# Design review: an antibody Fv against a Terfezia hydrophobin

The target is a hydrophobin from Terfezia boudieri ATCC MYA-4762.

Target sequence: MQLLTLAALTLSLFTTLTIADLTHQPTCHTTVYTCKGNIKCCTMPLQTGGTADVAAYCSPLNMTEQGCGVLNPICCRYDAEEALTPRGFTYLGCSNPGITHL

Starting Fv, numbered sequentially along each chain: VH: EVKLLESGGGLVQPGGSLKLSCAASGFTISNHYMNWVRQAPGKGLEWIGEIQPNNGKTNYTPSLKDKFIISRDNAKNTLYLQMIKVRSEDTALYYCVREDVTTFRFESWGQGTLVTVSA VL: QAVVTQESALTTSPGETVTLTCRSSTGAVTTSNYANWVQEKPDHLFTGLIGGTSNRVPGVPARFSGSLIGDKAALTITGAQTEDEAIYFCALWIFNVTVFGGGTKLTVL

Folding the sequences together gives this model.
């Protein structure tokens, strides 16, 4: 109920935005990720400080051409150790991907 | 012992097609990055492309996309390179290269197979 | 298209330390470029040395080491030997493809 009203309100505010707001588009950039492995989309940033760096609470699906949206892209080797948790998949043996904006 | 043996090279006319093979033993090819690399006479190394572990996704040098198709047969433990509409500049030694998924080393190289494109 | 640049030739002497470099046209080389070093000896004998910037292939002599120096990947041979005379290629992972450099001819006098 409250979540539906928030979604409807944000949609209404977005649809009443002026033409000038819609015509002011930022320059599009092509983001290229450097990763030898799978890029996972995770709710947590890369967790460091242990014996291995961890991608926590990730989708089991690899990142697509659409990117991770608001989720964190994390580069996990193909041999990264996988564990299923109630919040999603966790991977050991990961790193931040390299990022290049073209 | 890890071994990579390329075959299927030879003389081919321009515009022809050729399929190279790399027979692998001592490891399972689907668990590794498998690469094709070539060296034209008197030239350096050129990476053609890879096939990735498990998912079998391929990546190619952009200028060589559409000229080559990399595939593998997991039951035969064999890597392939299909060459399409070959040209004289495709004359080279073609190498099959195993790359480690943990350390990313180009650890094992075959002896190469020679492709000669001549009218 | 990214370009990977190496010294065309270097000369050293037995016992000396020599460093070969590998530069990317796209910017600084980092560990996310997974630098590889490969040795070519006559006739077309290729041997992997280093991958993932610094991981030595088993059996490669300890005098070979890989690192990042400034904006470049580097192969250092500490105490060069006459048998190290060869052509050395680097490869970088850039834009999801591997790009080889032109190779460095190392002469050991």
């Amino acid at each position: 109920m409250q979540l539906l009203t928030l979604a409807a309100l944000t949609l209404s505010l977005f649809t009443t935005l002026t033409i000038a707001d819609l015509t002011h588009q930022p320059t599009c950039h092509t983001t290229v990720y450097t990763c030898k492995g799978n890029i996972k989309c995770c709710t947590m940033p890369l967790q460091t400080g242990g014996t291995a760096d961890v991608a926590a609470y990730c989708s089991p699906l690899n990142m697509t051409e659409q990117g991770c949206g608001v989720l964190n892209p994390i580069c996990c080797r193909y041999d990264a150790e996988e564990a299923l948790t109630p919040r999603g998949f966790t991977y050991l043996g990961c790193s931040n991907p390299g990022i290049t904006h073209l | 012992e890890v071994k990579l043996l390329e075959s299927g090279g030879g003389l081919v006319q321009p515009g022809g097609s050729l399929k190279l093979s790399c027979a692998a033993s001592g490891f399972t090819i689907s668990n590794h990055y498998m690469n094709w690399v070539r060296q034209a006479p008197g030239k350096g190394l050129e990476w053609i492309g890879e096939i990735q572990p498990n998912n079998g996704k391929t990546n190619y040098t952009p200028s060589l996309k559409d000229k080559f198709i990399i595939s593998r047969d997991n039951a035969k433990n064999t890597l392939y390179l299909q060459m399409i509409k070959v040209r004289s500049e495709d004359t080279a030694l073609y190498y099959c290269v195993r790359e480690d998924v943990t350390t990313f080393r180009f650890e094992s190289w075959g002896q190469g197979t020679l492709v000669t494109v001549s009218a | 298209q990214a370009v990977v640049t190496q010294e065309s030739a270097l000369t050293t002497s037995p016992g000396e330390t020599v460093t070969l470099t590998c530069r990317s046209s796209t910017g600084a080389v980092t560990t996310s470029n997974y630098a590889n070093w490969v040795q070519e000896k006559p006739d077309h004998l290729f041997t992997g040395l280093i991958g993932g910037t610094s991981n030595r292939v088993p059996g490669v002599p300890a005098r070979f080491s890989g690192s990042l120096i400034g904006d470049k990947a580097a192969l250092t041979i500490t105490g060069a030997q006459t048998e190290d005379e060869a052509i050395y290629f680097c490869a970088l992972w850039i834009f999801n493809v591997t790009v080889f450099g032109g190779g460095t001819k190392l002469t050991v006098l």

Every structure here is a prediction, and every binding outcome is inferred from those predictions rather than measured.

## The light-chain edge and heavy T102

Trial 1 makes the edit light N33->D in CDR-L1, which underperforms the starting design in silico. The asparagine has no consistent contact with the target, and with aspartate the model cannot place the antibody reliably. The added negative charge may be unwelcome, but the contacts do not explain the result.

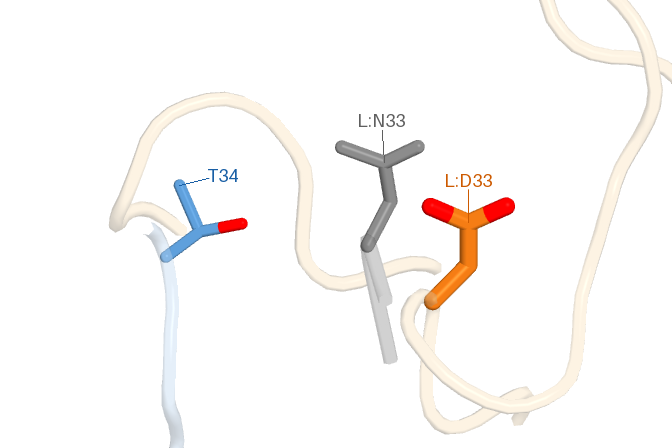
Light N33->D is shown with target T34, with the old side chain in gray, the new one in orange and the target in blue. Dashes in these pictures mark polar contacts in a single prediction; the text goes by what most predictions agree on, which may be fewer bonds.

In trial 2, light F95->R in CDR-L3 is predicted to be deleterious. The phenylalanine rests against target T100, whereas the arginine variant yields no dependable complex. A flexible, charged side chain is probably a poor substitute for nonpolar packing against a threonine.

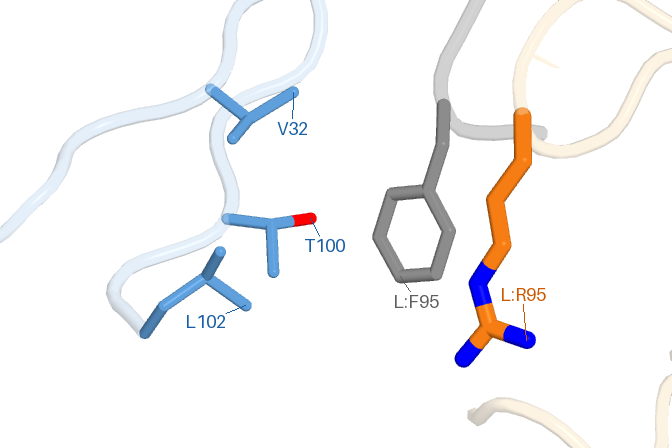
Light F95->R is shown with target V32, T100 and L102.

Trial 3, heavy T102->L in CDR-H3, is inferior by the score. The threonine lies against target R77 and hydrogen-bonds to target D79. Leucine is larger and has no hydroxyl to offer the carboxylate, which may be why the variant's placement is uncertain. The starting sequence remains the working design.

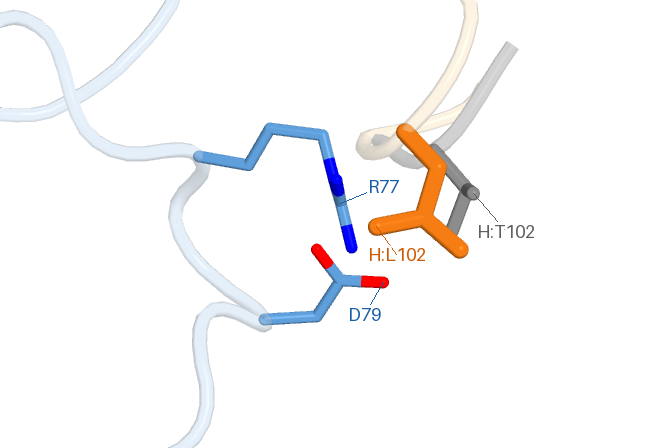
Heavy T102->L is overlaid on the earlier design's pose, with target R77 and D79.

Trial 4 makes light F95->I, and the variant far outperforms the working design in silico. Where phenylalanine meets target T100, isoleucine meets target T34, another strand residue. Elsewhere, heavy Y33 loses its hydrogen bond to the backbone of target G37. A compact, branched, nonpolar side chain plausibly fits these strands better than a ring or an arginine, although the exchanged contacts hardly account for so large a gain. Light I95 enters the working design.

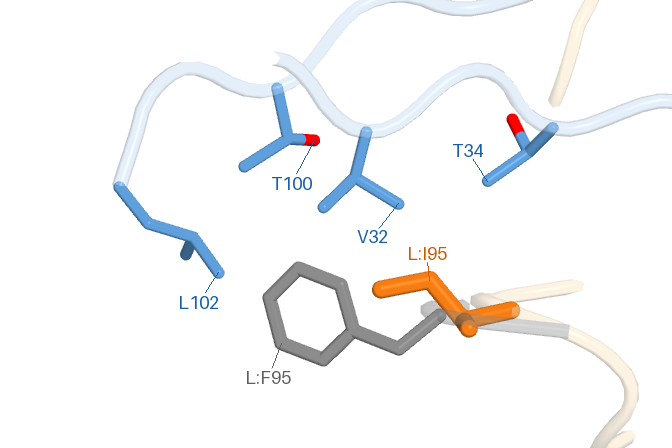
Light F95->I is shown with target V32, T34, T100 and L102.

## Around target K36, Y78 and G98

Trial 5 combines heavy F104->D in CDR-H3 with light Y34->Q in CDR-L1, and the result is far less likely to bind, by the model. Both original rings lie against target K36. Heavy F104 also reaches target R77, and light Y34 hydrogen-bonds to the K36 backbone. The variant has no trustworthy placement. Aromatic faces suit the long hydrocarbon stems of lysine and arginine, so losing both rings is a plausible cause, but neither edit can be blamed separately.

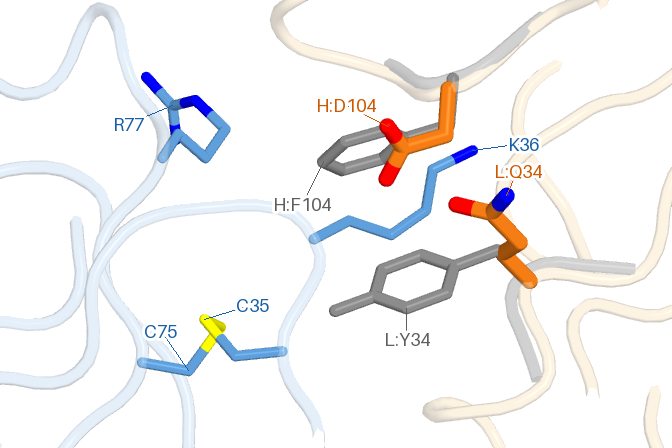
Heavy F104->D and light Y34->Q are overlaid on the earlier design's pose, with target C35, K36, C75 and R77.

Light S32->L in CDR-L1, trial 6, is predicted to be strongly deleterious. In the working design, the serine hydrogen-bonds to the backbone of target G98; with leucine, the model settles on no clear arrangement. The edit removes a hydroxyl, but so close to the target's main chain, the added bulk may be the greater problem.

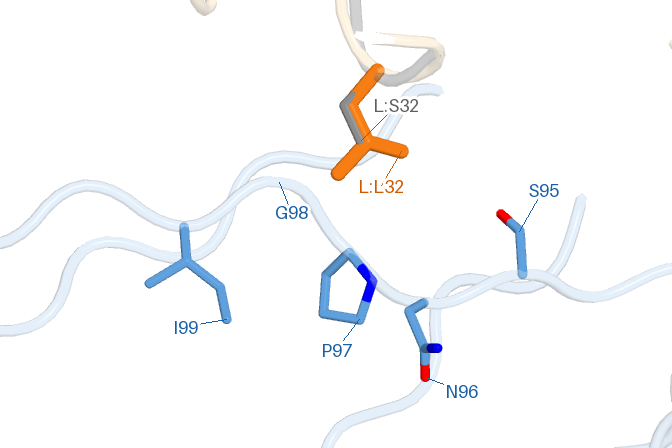
Light S32->L is overlaid on the earlier design's pose, with target S95 through I99.

Trial 7 makes heavy P53->M in CDR-H2, which is far inferior by the score. Proline sits against the ring of target Y78, and the methionine variant cannot be positioned with confidence. Methionine is also nonpolar, so the result suggests a need for proline's compact shape or its restraint on the loop.

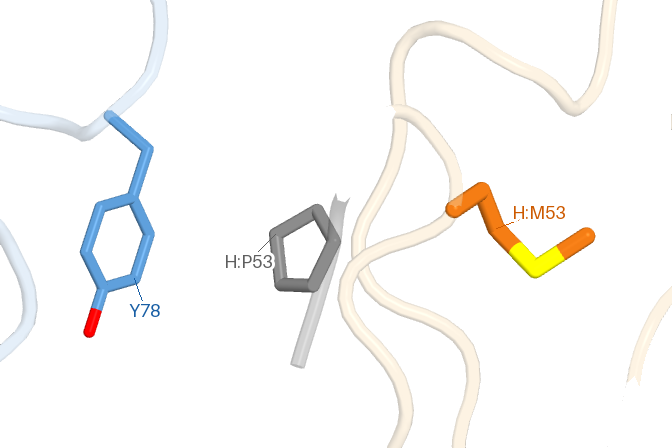
Heavy P53->M is shown with target Y78.

In trial 8, heavy Y33->F in CDR-H1 is predicted to be neutral. Phenylalanine lies against target K36 and Y78 just as tyrosine does. The ring therefore appears to do the work in this design, where the hydrogen bond to target G37 is already absent. The working design keeps its tyrosine.

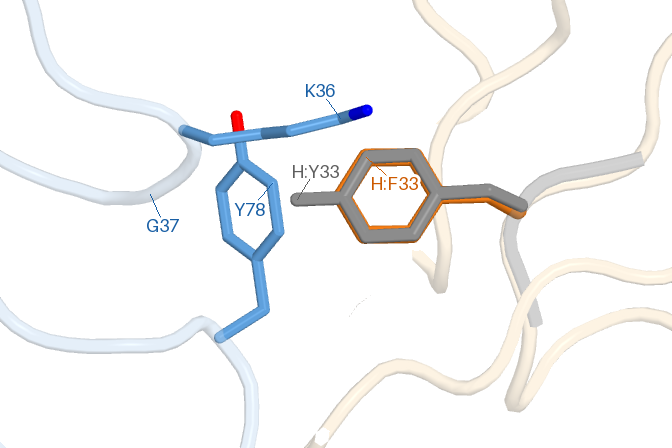
Heavy Y33->F is shown with target K36, G37 and Y78.

## CDR-H3 and the surrounding loops

Trial 9 pairs heavy V101->G with heavy F104->Q, both in CDR-H3, and underperforms by a wide margin in silico. Valine rests against target D79, while glycine only grazes target R77, D79, L92 and G93. Glutamine keeps the phenylalanine's contact with target R77 but not with K36.

The antibody also shifts. Heavy Y33 gains contacts with target R77 and D79, and heavy E99 forms a salt bridge with R77. In exchange, the hydrogen bonds from heavy Q52 to target Y78 and from heavy T102 to target D79 disappear, as does the contact of light W93 with target T34. The new interactions apparently fail to compensate for the original fit.

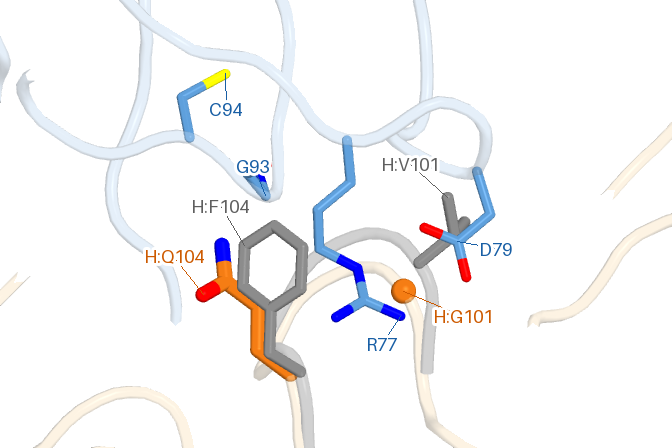
Heavy V101->G and F104->Q are shown with target R77, D79, G93 and C94, with the old binder overlaid on the new pose.

With heavy P53->G, trial 10 is much less likely to bind, by the model. Glycine has no side chain to replace proline against target Y78, and no reliable complex emerges. Both glycine and methionine free a backbone that proline constrains, which supports the idea that this position depends on a small, rigid ring.

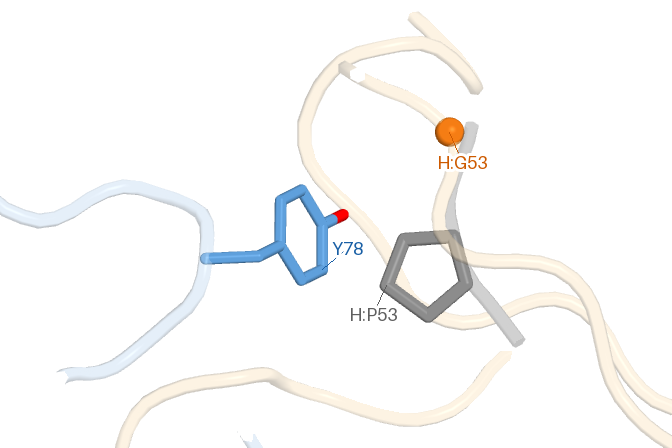
Heavy P53->G is shown with target Y78.

Trial 11 joins heavy V101->F to light W93->S in CDR-L3 and is far inferior by the score. The tryptophan spans target T34, C35 and K36, whereas serine makes no lasting contact. The antibody docks differently, with heavy position 101 leaving target D79 to lie against target Q47, V54, A56 and Y57, and its backbone hydrogen-bonding to target T90. These contacts belong to another binding mode, so they are no evidence that phenylalanine suits the original site.

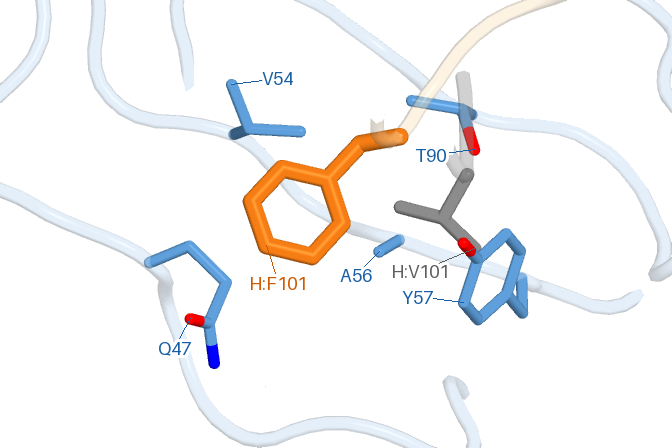
Heavy V101->F is shown with target Q47, V54, A56, Y57 and T90, with the old binder overlaid on the new pose.

In trial 12, heavy V101->F together with heavy F104->G is predicted to be highly deleterious. The original residues cover target D79, K36 and R77 between them, and the variant has no well-defined placement. In effect, the ring moves three positions along CDR-H3. Crowding at 101, a gap at 104 or both could be responsible.

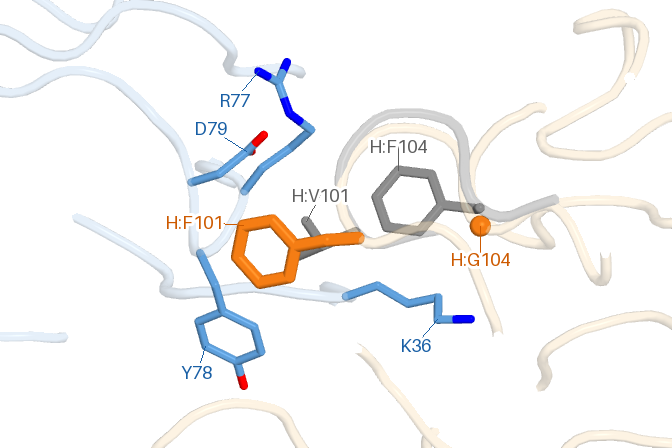
Heavy V101->F and F104->G are overlaid on the earlier design's pose, with target K36, R77, Y78 and D79.

Trial 13, heavy V101->I with light S32->L, underperforms severely in silico. The valine's contact with target D79 and the serine's bond to target G98 give way to an uncertain complex. Because light S32->L does comparable harm alone, this trial says little about the modest enlargement to isoleucine.

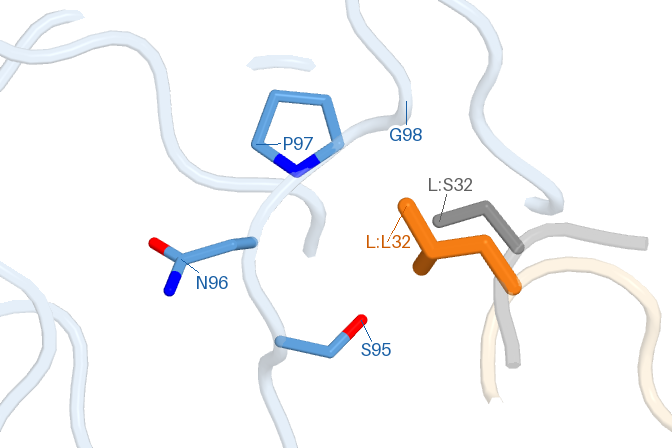
Light S32->L is shown with target S95, N96, P97 and G98.

Trial 14 makes heavy V101->Y alone, and the model finds it far less likely to bind. Valine fits against target D79, while tyrosine leaves the docking unresolved. This single edit suggests that there is too little room for an aromatic ring here, a reading consistent with both variants carrying heavy F101.

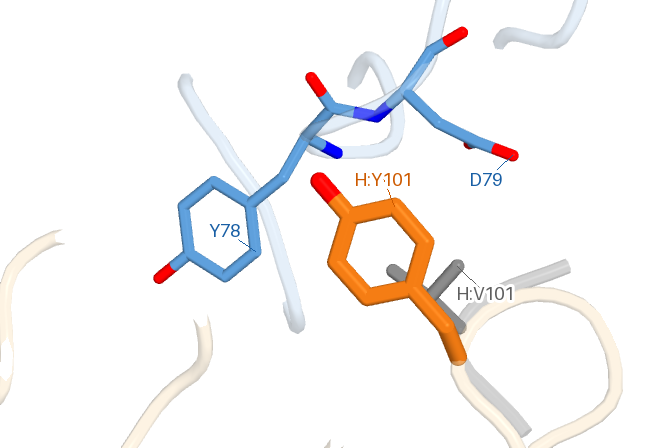
Heavy V101->Y is shown with target Y78 and D79.

## The light-chain loops and CDR-H2

Trial 15 introduces light N96->Y in CDR-L3, which is superior to the working design by the score. Asparagine has no regular partner on the target. Tyrosine lies against target T34 and hydrogen-bonds to the backbone of target C35. Its longer reach probably closes a gap, supplying a packing surface and a polar group together. Light Y96 is carried forward alongside light I95.

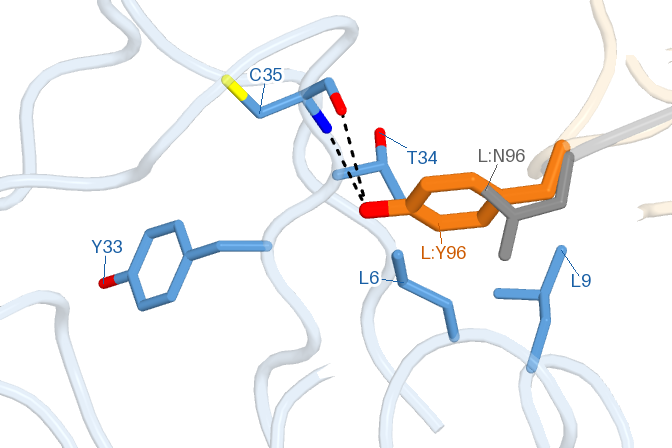
Light N96->Y is shown with target L6, L9, Y33, T34 and C35, with the old binder overlaid on the new pose.

Heavy P53->F and light Y34->F make up trial 16, which is predicted to be strongly deleterious. Beforehand, the proline contacts target Y78 and the tyrosine contacts target K36; afterward, the model offers no credible placement. The other proline replacements make heavy P53->F the likelier cause, but the effect of removing the light-chain hydroxyl is not isolated.

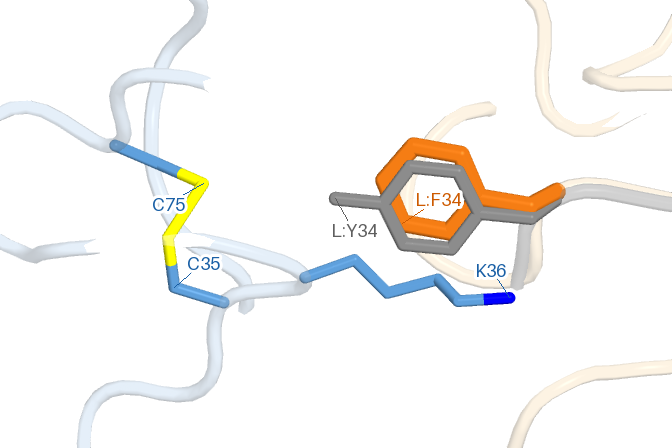
Light Y34->F is overlaid on the earlier design's pose, with target C35, K36 and C75.

Trial 17 combines light S32->A with light W93->F and outperforms the working design in silico. Alanine gives up the serine's hydrogen bond to target G98 and only brushes target P97 and G98. Phenylalanine keeps the tryptophan's contacts with target C35 and K36 but loses T34. Meanwhile, heavy Y33 gains hydrogen bonds to the backbone of target K36 and G37, and light I95 gains a contact with target T100.

The two smaller side chains may let neighboring residues seat more closely, though neither edit can take the credit alone. The serine's bond appears dispensable here, which points to bulk as the trouble with light L32. Both edits are kept.

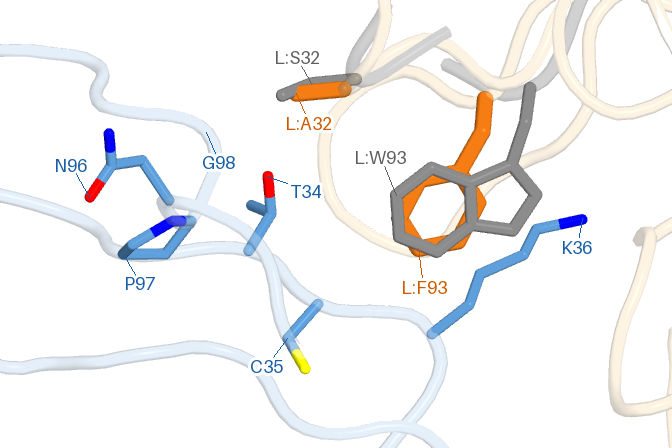
Light S32->A and W93->F are shown with target T34, C35, K36, N96, P97 and G98.

## The whole interface

The best design overall carries light S32->A, W93->F, F95->I and N96->Y, with the heavy chain unchanged. It is far superior to the start by the score, and its interface is predicted with confidence.

Final sequence: VH: EVKLLESGGGLVQPGGSLKLSCAASGFTISNHYMNWVRQAPGKGLEWIGEIQPNNGKTNYTPSLKDKFIISRDNAKNTLYLQMIKVRSEDTALYYCVREDVTTFRFESWGQGTLVTVSA VL: QAVVTQESALTTSPGETVTLTCRSSTGAVTTANYANWVQEKPDHLFTGLIGGTSNRVPGVPARFSGSLIGDKAALTITGAQTEDEAIYFCALFIIYVTVFGGGTKLTVL

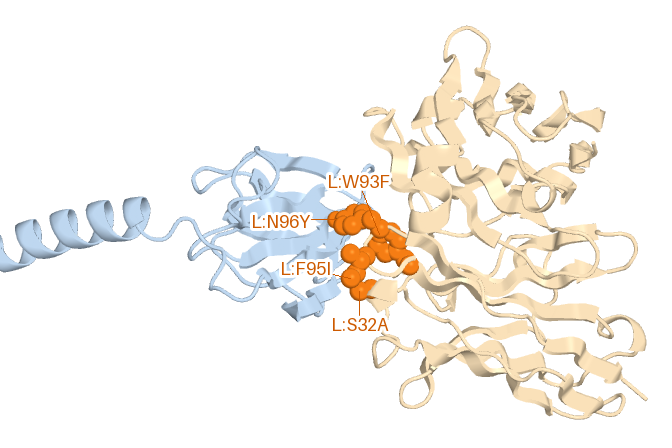
The final complex is shown with the target in pale blue, the binder in pale orange and the side chains that differ from the start as orange spheres.

The predictions favor a binder that surrounds target K36 with aromatic rings and pairs its charge. Heavy Y33, heavy F104, light Y34 and light F93 supply the rings, heavy E99 supplies a salt bridge, and both tyrosines hydrogen-bond to the lysine's backbone. Phenylalanine is neutral at heavy 33 in trial 8, but that may not hold once the tyrosine makes its backbone bonds.

Along the target loop from R77 to D79, the predictions favor the original heavy-chain residues: rigid P53 against Y78, compact V101 against D79, and polar Q52 and T102 hydrogen-bonding to Y78 and D79 respectively. Heavy Q52 and E99 are never edited, so their importance is inferred from contacts alone.

On the light chain, the model prefers a small residue at 32, a branched nonpolar residue at 95 against target T34 and T100, and tyrosine at 96, which in the final design rests on target T34 and bonds to the backbone of target Y33 and C35.

The predictions argue against replacing heavy P53, an aromatic ring at heavy 101, leucine at heavy 102 or light 32, aspartate at light 33 and arginine at light 95. They also disfavor exchanging the rings around target K36 for small or polar residues, although that evidence comes entirely from paired edits.